The target is an acyl-ACP thioesterase from Coprobacillaceae.

Target sequence: MKMYTLHYTIQNDQCDYTGRLRDENIFVYFSRIATVDGSLSGFYKESMKGKYGYVVSKQSLILTEPIYEDDEITLTTEIGHYSNVIFPRFYYIEKEGRRIGECRSIWTLIDLKRRRITSPKRAGLTLPDNPDLVKEEPETLFTQDDRQLVSTYTVPYSDIDTNRHLNNTHYLRIASNLIPVEAYENHFMDSISINYKKEILAHQTIKLYLTHNDDTYIIEGDVEGENCFIVKIHMKEYTK

Starting minibinder sequence: QDFEKDLRDALSFVVQFLSHMNKEEQFEYAFEFLKDFVEEDEEVAEYFKSEEQIRNWIKKNLDEVEEEYEELEEESKR

Predicted structure:
């Protein structure tokens, strides 16, 4: 099966103050390429609109180097071998013919009206598959006993997607804003793991907790006393 | 066997993905989900000949999956 591929030139408005692509925008690119690939392959069917949707459970991204303004990157994506519950999707980032990043993600299929996990067969869907493509799942993350409440964030109108929930790409943006600005001067995120545990709605207030050990930051978001997501970020020192 | 691993992985996923639900809700989700597997897979249909066998399988395996989840959590604290 051919992997779907797109090429991007990194624009200034997608970058942070250091000139590096903001990491949440990488996930925006993943969402775009997955949508196109899913439509072309028949993994996303027009008949699913309003009835069924894929919901992300976990994602993990590894990068070997930062991505800068004006870089030309190549993104590719492919579905993994899925079960009736677990739908993997993989993304690859290349620059100048070199692999510089890989993201692994796990999704599940939801009956939107019943708000329940469903299967392709129960939904009456015949989907393409990659039976030989099996990789380890993204890391499972847990709340930290020594976490510190450092901020709150009330979800605004602009953060909400068409399912009326906080858009998946904004979890990393919210988390990245808790890392001190100074850390970004000589470090980039070389490893990012996100566990999405419960959907967050407009106008809900997230209590944001931080645990920081060496170059690892763990950010947790709780709504009304319930943990809704965990983000683990490793910050790797770099020069130049 | 591959299908038994798939059932166990599905149960593990339910525990993790639906961790916000109480145990009765998780059990009911797993039960309905395994009934779908029985309808979809002949090997699973031969393995579970009654709804009671499905429930007993879930009870036995759910405790184990929850213990594994708790052990991972304990490891993550260090």
């Amino acid at each position: 099966m051919k992997m779907y591929t797109l090429h991007y030139t990194i624009q200034n408005d997608q970058c942070d103050y250091t000139g590096r692509l903001r990491d949440e925008n990488i996930f925006v690119y993943f969402s775009r390429i997955a949508t196109v690939d899913g439509s072309l392959s028949g993994f996303y069917k027009e008949s699913m609109k309003g009835k069924y949707g894929y919901v992300v459970s976990k994602q993990s991204l590894i990068l070997t180097e930062p991505i800068y303004e004006d870089d030309e990157i190549t993104l590719t994506t492919e579905i993994g071998h899925y079960s009736n519950v677990i739908f993997p999707r993989f993304y690859y980032i290349e620059k100048e013919g070199r692999r510089i990043g890989e993201c692994r993600s796990i999704w599940t299929l939801i009956d939107l009206k019943r708000r329940r996990i469903t299967s392709p067969k129960r939904a009456g869907l015949t989907l393409p598959d990659n039976p030989d493509l099996v990789k380890e799942e993204p890391e499972t993350l847990f709340t930290q006993d020594d976490r510190q409440l450092v901020s709150t964030y009330t979800v605004p109108y602009s953060d909400i997607d068409t399912n009326r929930h906080l858009n998946n790409t904004h979890y990393l943006r919210i988390a990245s804003n808790l890392i001190p600005v100074e850390a970004y001067e000589n470090h980039f995120m070389d490893s990012i793991s996100i566990n999405y545990k419960k959907e967050i709605l407009a106008h809900q207030t997230i209590k944001l907790y931080l645990t920081h050990n060496d170059d690892t930051y763990i950010i947790e978001g709780d709504v009304e006393g319930e943990n809704c997501f965990i983000v683990k970020i490793h910050m790797k020192e770099y020069t130049k | 066997q591959d299908f038994e691993k798939d059932l166990r992985d599905a149960l593990s996923f339910v525990v993790q993905f639906l961790s916000h639900m109480n145990k009765e809700e998780q059990f009911e989700y797993a039960f309905e989900f395994l009934k779908d597997f029985v309808e979809e897979d002949e090997e699973v249909a031969e393995y579970f000949k009654s709804e009671e066998q499905i429930r007993n399988w879930i009870k036995k395996n759910l405790d184990e999956v929850e213990e594994e989840y708790e052990e991972l959590e304990e490891e993550s604290k260090r």

All structures and binding changes described here were predicted by computation, not observed in experiments.

## Design 1

Under F13->Y/Y29->L/E40->Q, predicted binding was far worse than for the starting design, the first parent. In the parent's first helix, F13 rested on target S57, V85, I86 and T108. In the second, Y29 lay against target R116 and I117, while E40 grazed K121 and R122. The variant could not be placed reliably on the target. A hydroxyl in a largely nonpolar patch, a lost ring and a lost charge were all possible causes.

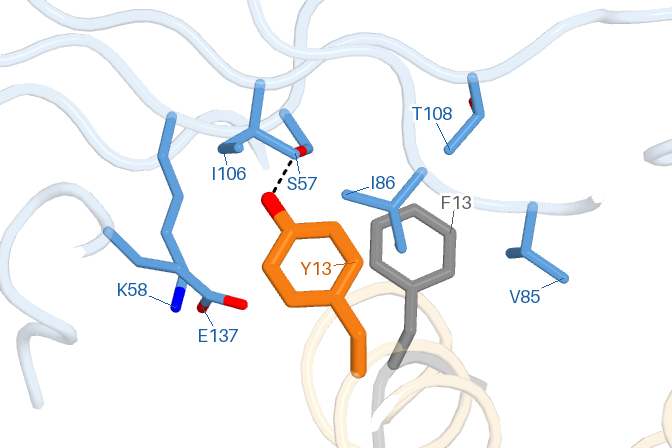
F13->Y near target S57, V85, I86 and T108, with the old side chain in gray, the new one in orange and target residues in blue. Each close-up shows one of several predicted models, with close polar atoms joined by dashes; a bond that most other predictions lack is treated as absent in the text.

## Design 2

When F13->T/L18->Q/K77->R was applied, modelled binding weakened greatly, and the binder's position became uncertain. Threonine was probably too small to cover the surface under F13. However, binder loop residue L18, with no stable target contact, may have supported the fold, and K77 in the fourth helix had formed a salt bridge with target D145. No single change could be blamed.

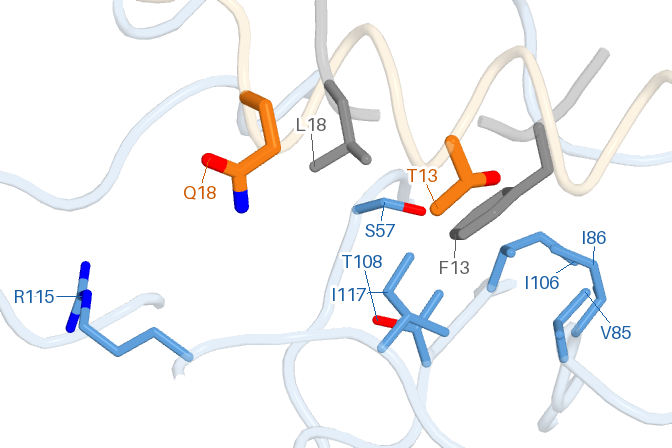
F13->T and L18->Q, with target S57, V85, I86, T108 and I117.

## Design 3

Owing to Q16->A, the complex was predicted to weaken. Q16, in the binder's first helix, had hydrogen bonded to target K58 and T140, which alanine's methyl group cannot do. No dependable binding geometry emerged, but this lone change suggested that polar contacts here mattered.

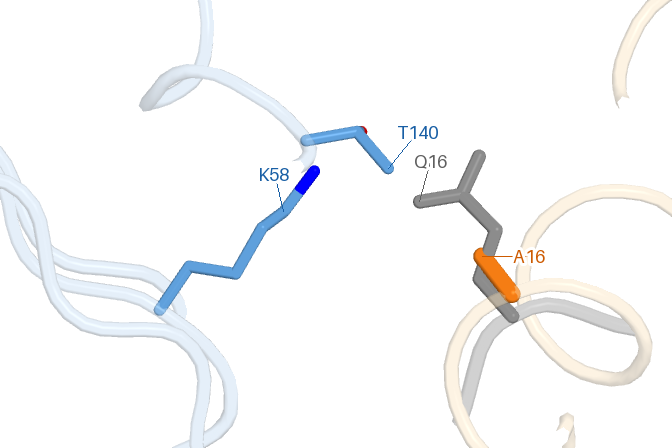
Q16->A beside target K58 and T140.

## Design 4

The computed verdict on D9->L/E32->A/E73->V was sharply reduced binding. Binder D9 and E32 had only brushed target I86 and R116, respectively, while E73 lay against target F142. The variant had no clear placement, so its contacts offered no explanation. Replacing three acids with nonpolar residues may have reduced attraction to the target's basic side chains.

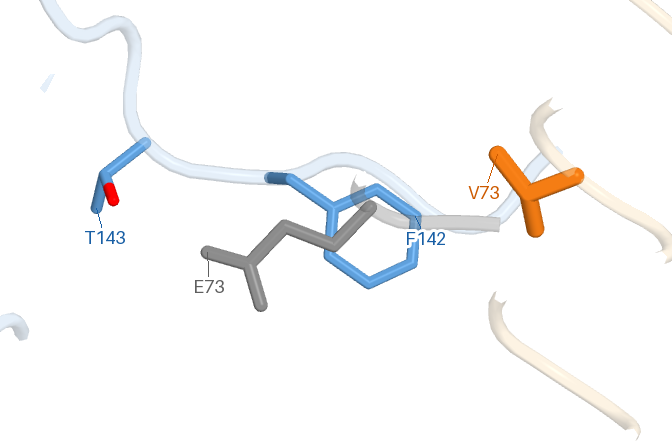
E73->V near target F142 and T143, with the variant laid onto the earlier design's pose.

## Design 5

In terms of predicted binding, F17->Y/E40->D made the binder superior to the parent. F17, in the first helix, had contacted target S57, T108 and I117. Y17 instead lay against S57 and K58 and hydrogen bonded to K58. Where binder E40 had skimmed target K121 and R122, the shorter D40 made a backbone hydrogen bond with K121 and a salt bridge with R122.

Elsewhere, binder D6 gained a hydrogen bond to target N84, while F13 lost several contacts. Either change could have supplied the gain, and both were carried forward in the new parent.

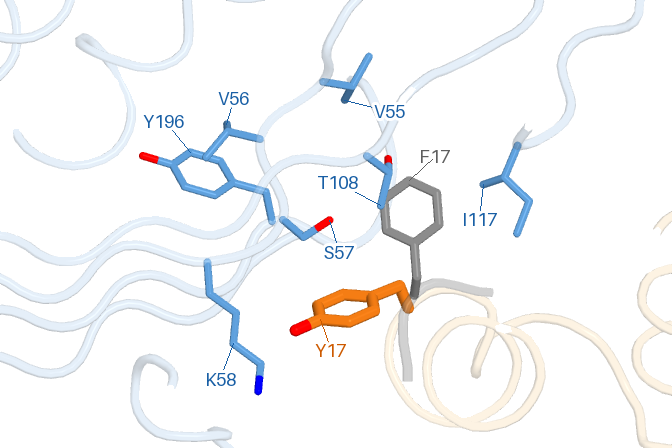
F17->Y among target S57, K58, T108 and I117.

## Design 6

As a variant of the parent, E32->R was expected to be a weaker binder. E32, in the second helix, had lightly touched target R116, whereas R32 made no lasting target contact. Placing a positive charge near that arginine probably turned a mild attraction into repulsion. The parent was kept.

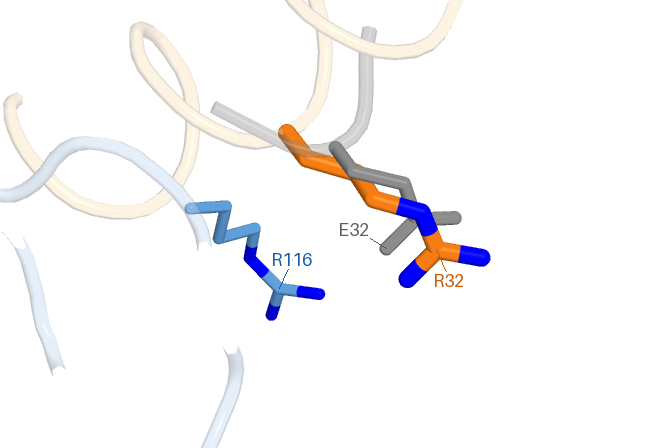
E32->R near target R116.

## Design 7

Under Q16->D/H20->Y/F33->Y, computed binding was better. Binder Q16 had hydrogen bonded to target K58, but D16 formed salt bridges with both K58 and K197, plus a backbone hydrogen bond with K197. In the binder's loop, Y20 kept the histidine's contact with target E226 and added K198. Y33 touched target V85, I117 and T118, just as F33 had.

An acid between two lysines was an appealing explanation, although it was not tested alone. All three changes passed into the new parent.

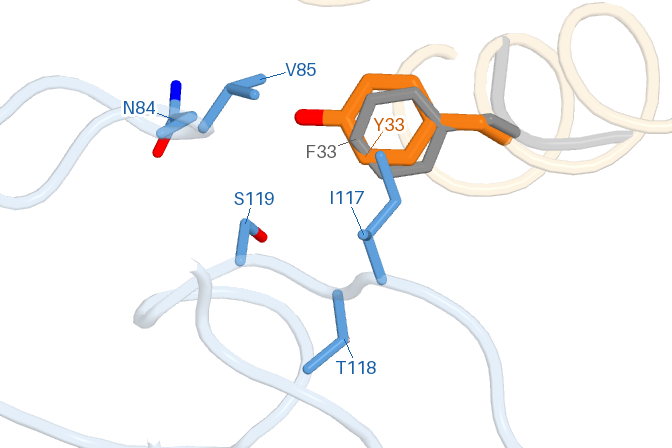
F33->Y beside target V85, I117 and T118.

## Design 8

When Y20->M/D41->G was applied, predicted binding fell steeply, with no trustworthy arrangement of the complex. Methionine removed the flat ring that had rested on target K198 and E226. Binder D41 had only marginal contact with target K121, but glycine removed a charge and may have loosened its loop.

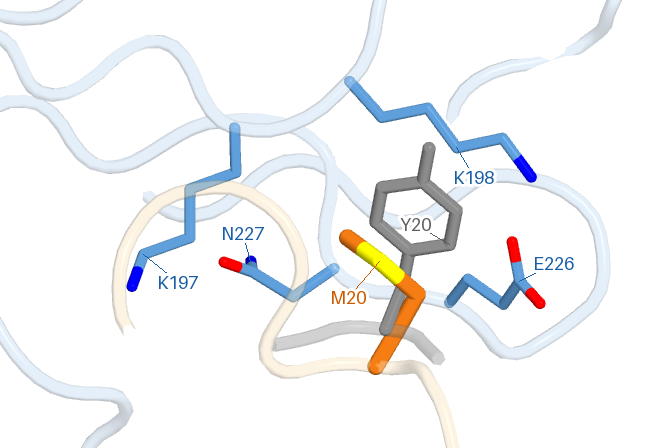
Y20->M near target K197, K198 and E226.

## Design 9

With Y20->H/Y69->F/S76->Y, the complex was predicted to hold about as well as before. Binder H20 touched the same target residues as Y20, K198 and E226. In the fourth helix, F69 stayed on target F142 but lost the tyrosine's hydrogen bond to K197. Y76 extended the serine's contact with F142 to target L141. The effects may have been small or may have cancelled, and the parent remained in place.

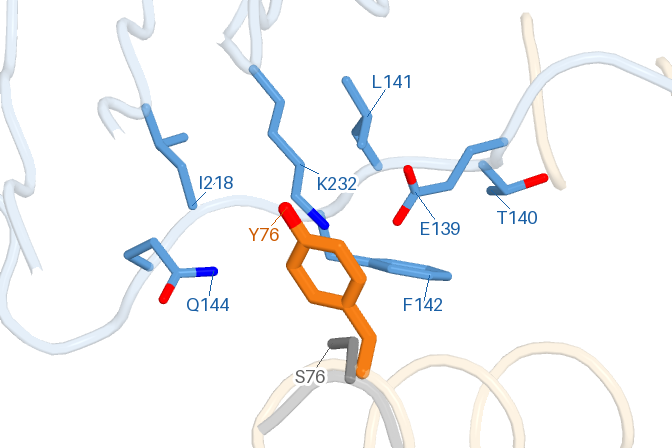
S76->Y near target L141 and F142.

## Design 10

The modelled verdict on D9->Q was improved binding. D9, in the binder's first helix, had by now settled against target I86. Q9 kept that contact, added V85 and hydrogen bonded to target S83. A longer, neutral side chain plausibly suited this mix of nonpolar residues and a hydroxyl. Binder D16 and S19 also gained hydrogen bonds to target T140 and K197, respectively. This design became the parent.

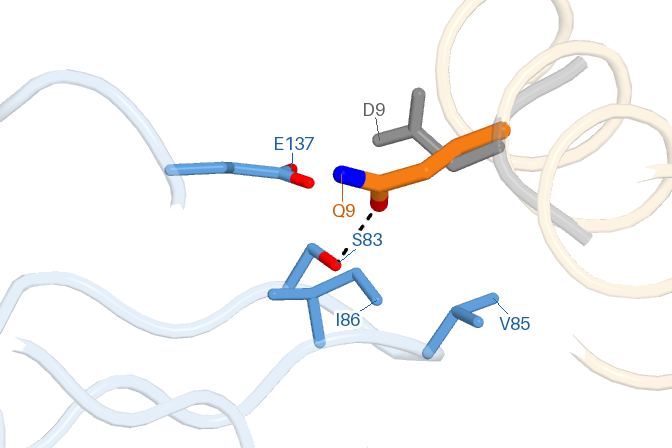
D9->Q beside target S83, V85 and I86.

## Design 11

In terms of expected binding, F13->L/D16->T/D36->E left the binder inferior to the parent. Binder L13 kept the phenylalanine's contacts with target V85, T108 and I117 and added I86. T16, however, lost the salt bridge to target K58 and the hydrogen bond to T140, and only grazed K197. In the second helix, D36 had paired with target R114 and R122, while the longer E36 paired with R116 instead. The disrupted charge pairs seemed likelier culprits than the leucine.

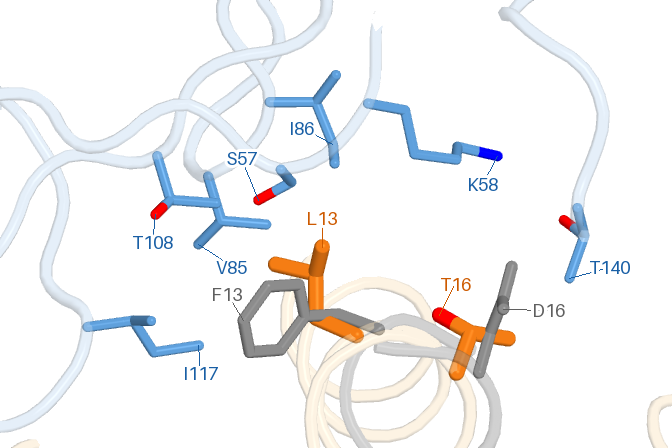
F13->L and D16->T, with target K58, V85, I86, T108, I117 and T140.

## Design 12

As a variant of the parent, Q9->F/Y33->F/D36->Q was predicted to bind much more weakly, and its placement was unreliable. Binder F9 could not make glutamine's hydrogen bond to target S83, and neutral Q36 could not replace the salt bridges to target R114 and R122. Position 33, against target I117, merely returned to its original phenylalanine, so the other two changes were the more probable causes.

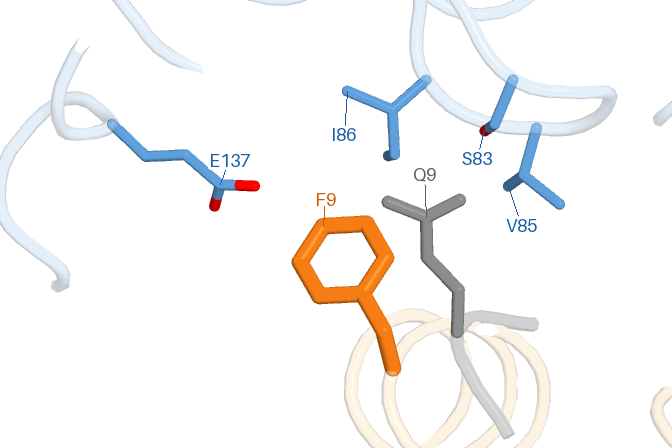
Q9->F near target S83, V85 and I86.

## Design 13

Under N22->T/E43->K/E66->L, predicted binding was better. These binder positions, in a loop, the third helix and the fourth helix, made no persistent target contact before or after. Elsewhere, binder F13 gained contacts with target S57, I86 and I106, while Q9 lost S83 and V85 and D6 lost its hydrogen bond to target N84. The binder may have shifted slightly, but the contacts did not reveal why these changes helped. All three were kept in the new parent.

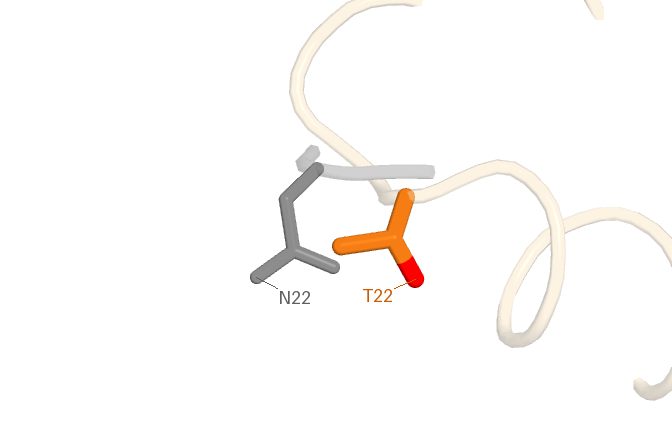
N22->T, with no target residue close enough to be drawn.

## Design 14

When E39->K/Y69->Q was applied, the modelled association weakened greatly. Binder E39 had formed a salt bridge with target R122, which the like-charged K39 scarcely reached. Y69 had rested on target F142 and hydrogen bonded to K197, whereas Q69 kept only a faint contact with F142. Since design 9 had tolerated F69, the ring presumably mattered more than the hydroxyl, though the charge reversal could also have explained the loss.

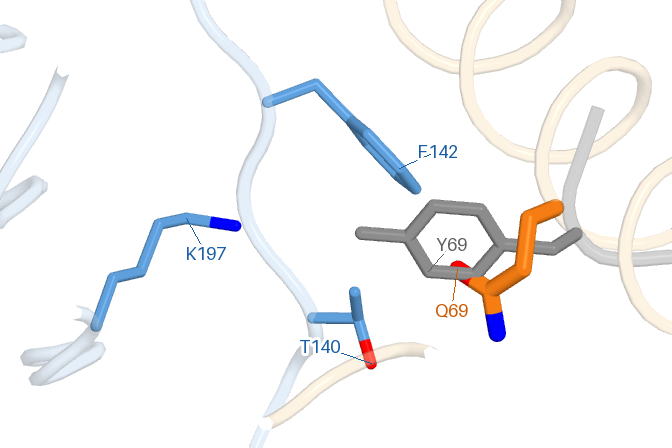
Y69->Q near target T140, F142 and K197.

## Design 15

Owing to Y29->E/L34->F/V38->R, the computed complex weakened. Binder Y29 had covered target R116 and I117 and hydrogen bonded to the backbone of I117. E29 exchanged all of this for a salt bridge with R116, apparently a poor trade. Binder positions 34 and 38, also in the second helix, stayed clear of the target but could have disturbed the fold. The parent was retained.

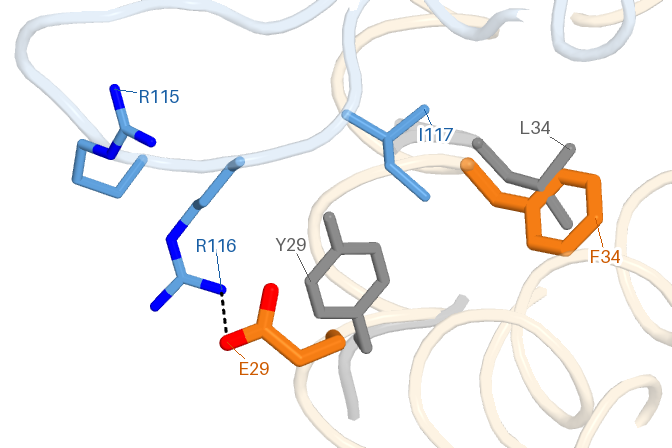
Y29->E and L34->F, with target R115, R116 and I117.

## The final design and what the target favors

Design 13 was the best overall, with a confidently modelled interface and far better predicted binding than the start. It carried D9->Q/Q16->D/F17->Y/H20->Y/N22->T/F33->Y/E40->D/E43->K/E66->L.

Final sequence: QDFEKDLRQALSFVVDYLSYMTKEEQFEYAFEYLKDFVEDDEKVAEYFKSEEQIRNWIKKNLDEVLEEYEELEEESKR

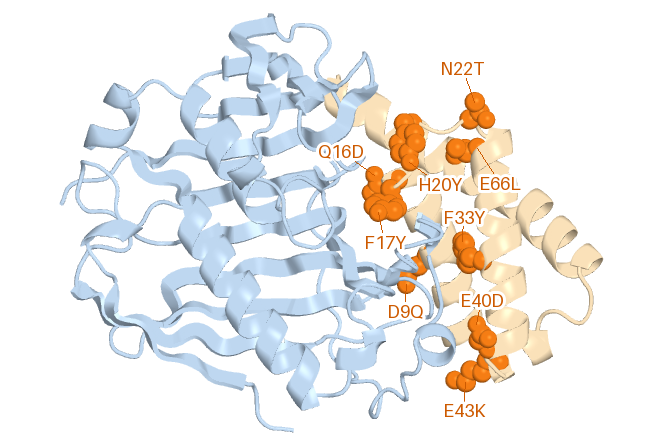
The whole final complex, with the target in pale blue, the binder in pale orange and side chains that differ from the start as orange spheres.

The predictions favored a nonpolar center, with binder F13 on target V85, I86, I106, T108 and I117, flanked by rings at binder positions 17, 29, 33 and 37. Tyrosine at 29 provided both packing and a bond to the target's backbone. At the edges, they favored tyrosine or histidine at binder position 20 near target K198, and an aromatic residue at 69 against target F142.

Around that center, the favored side chains were mostly acidic: binder D16 between target K58 and K197, E32 near target R116, and D36, E39 and D40 around target R122. Binder position 9 did better with neutral, polar glutamine than with aspartate, although its hydrogen bond did not persist in the final model.

The clearest things to avoid, each tested alone, were alanine at binder position 16 and arginine at 32. Combined changes also argued, less firmly, against giving up the rings at 13, 20, 29 and 69, placing nonpolar residues at 9, lengthening or neutralizing D36, and reversing the charge at 39.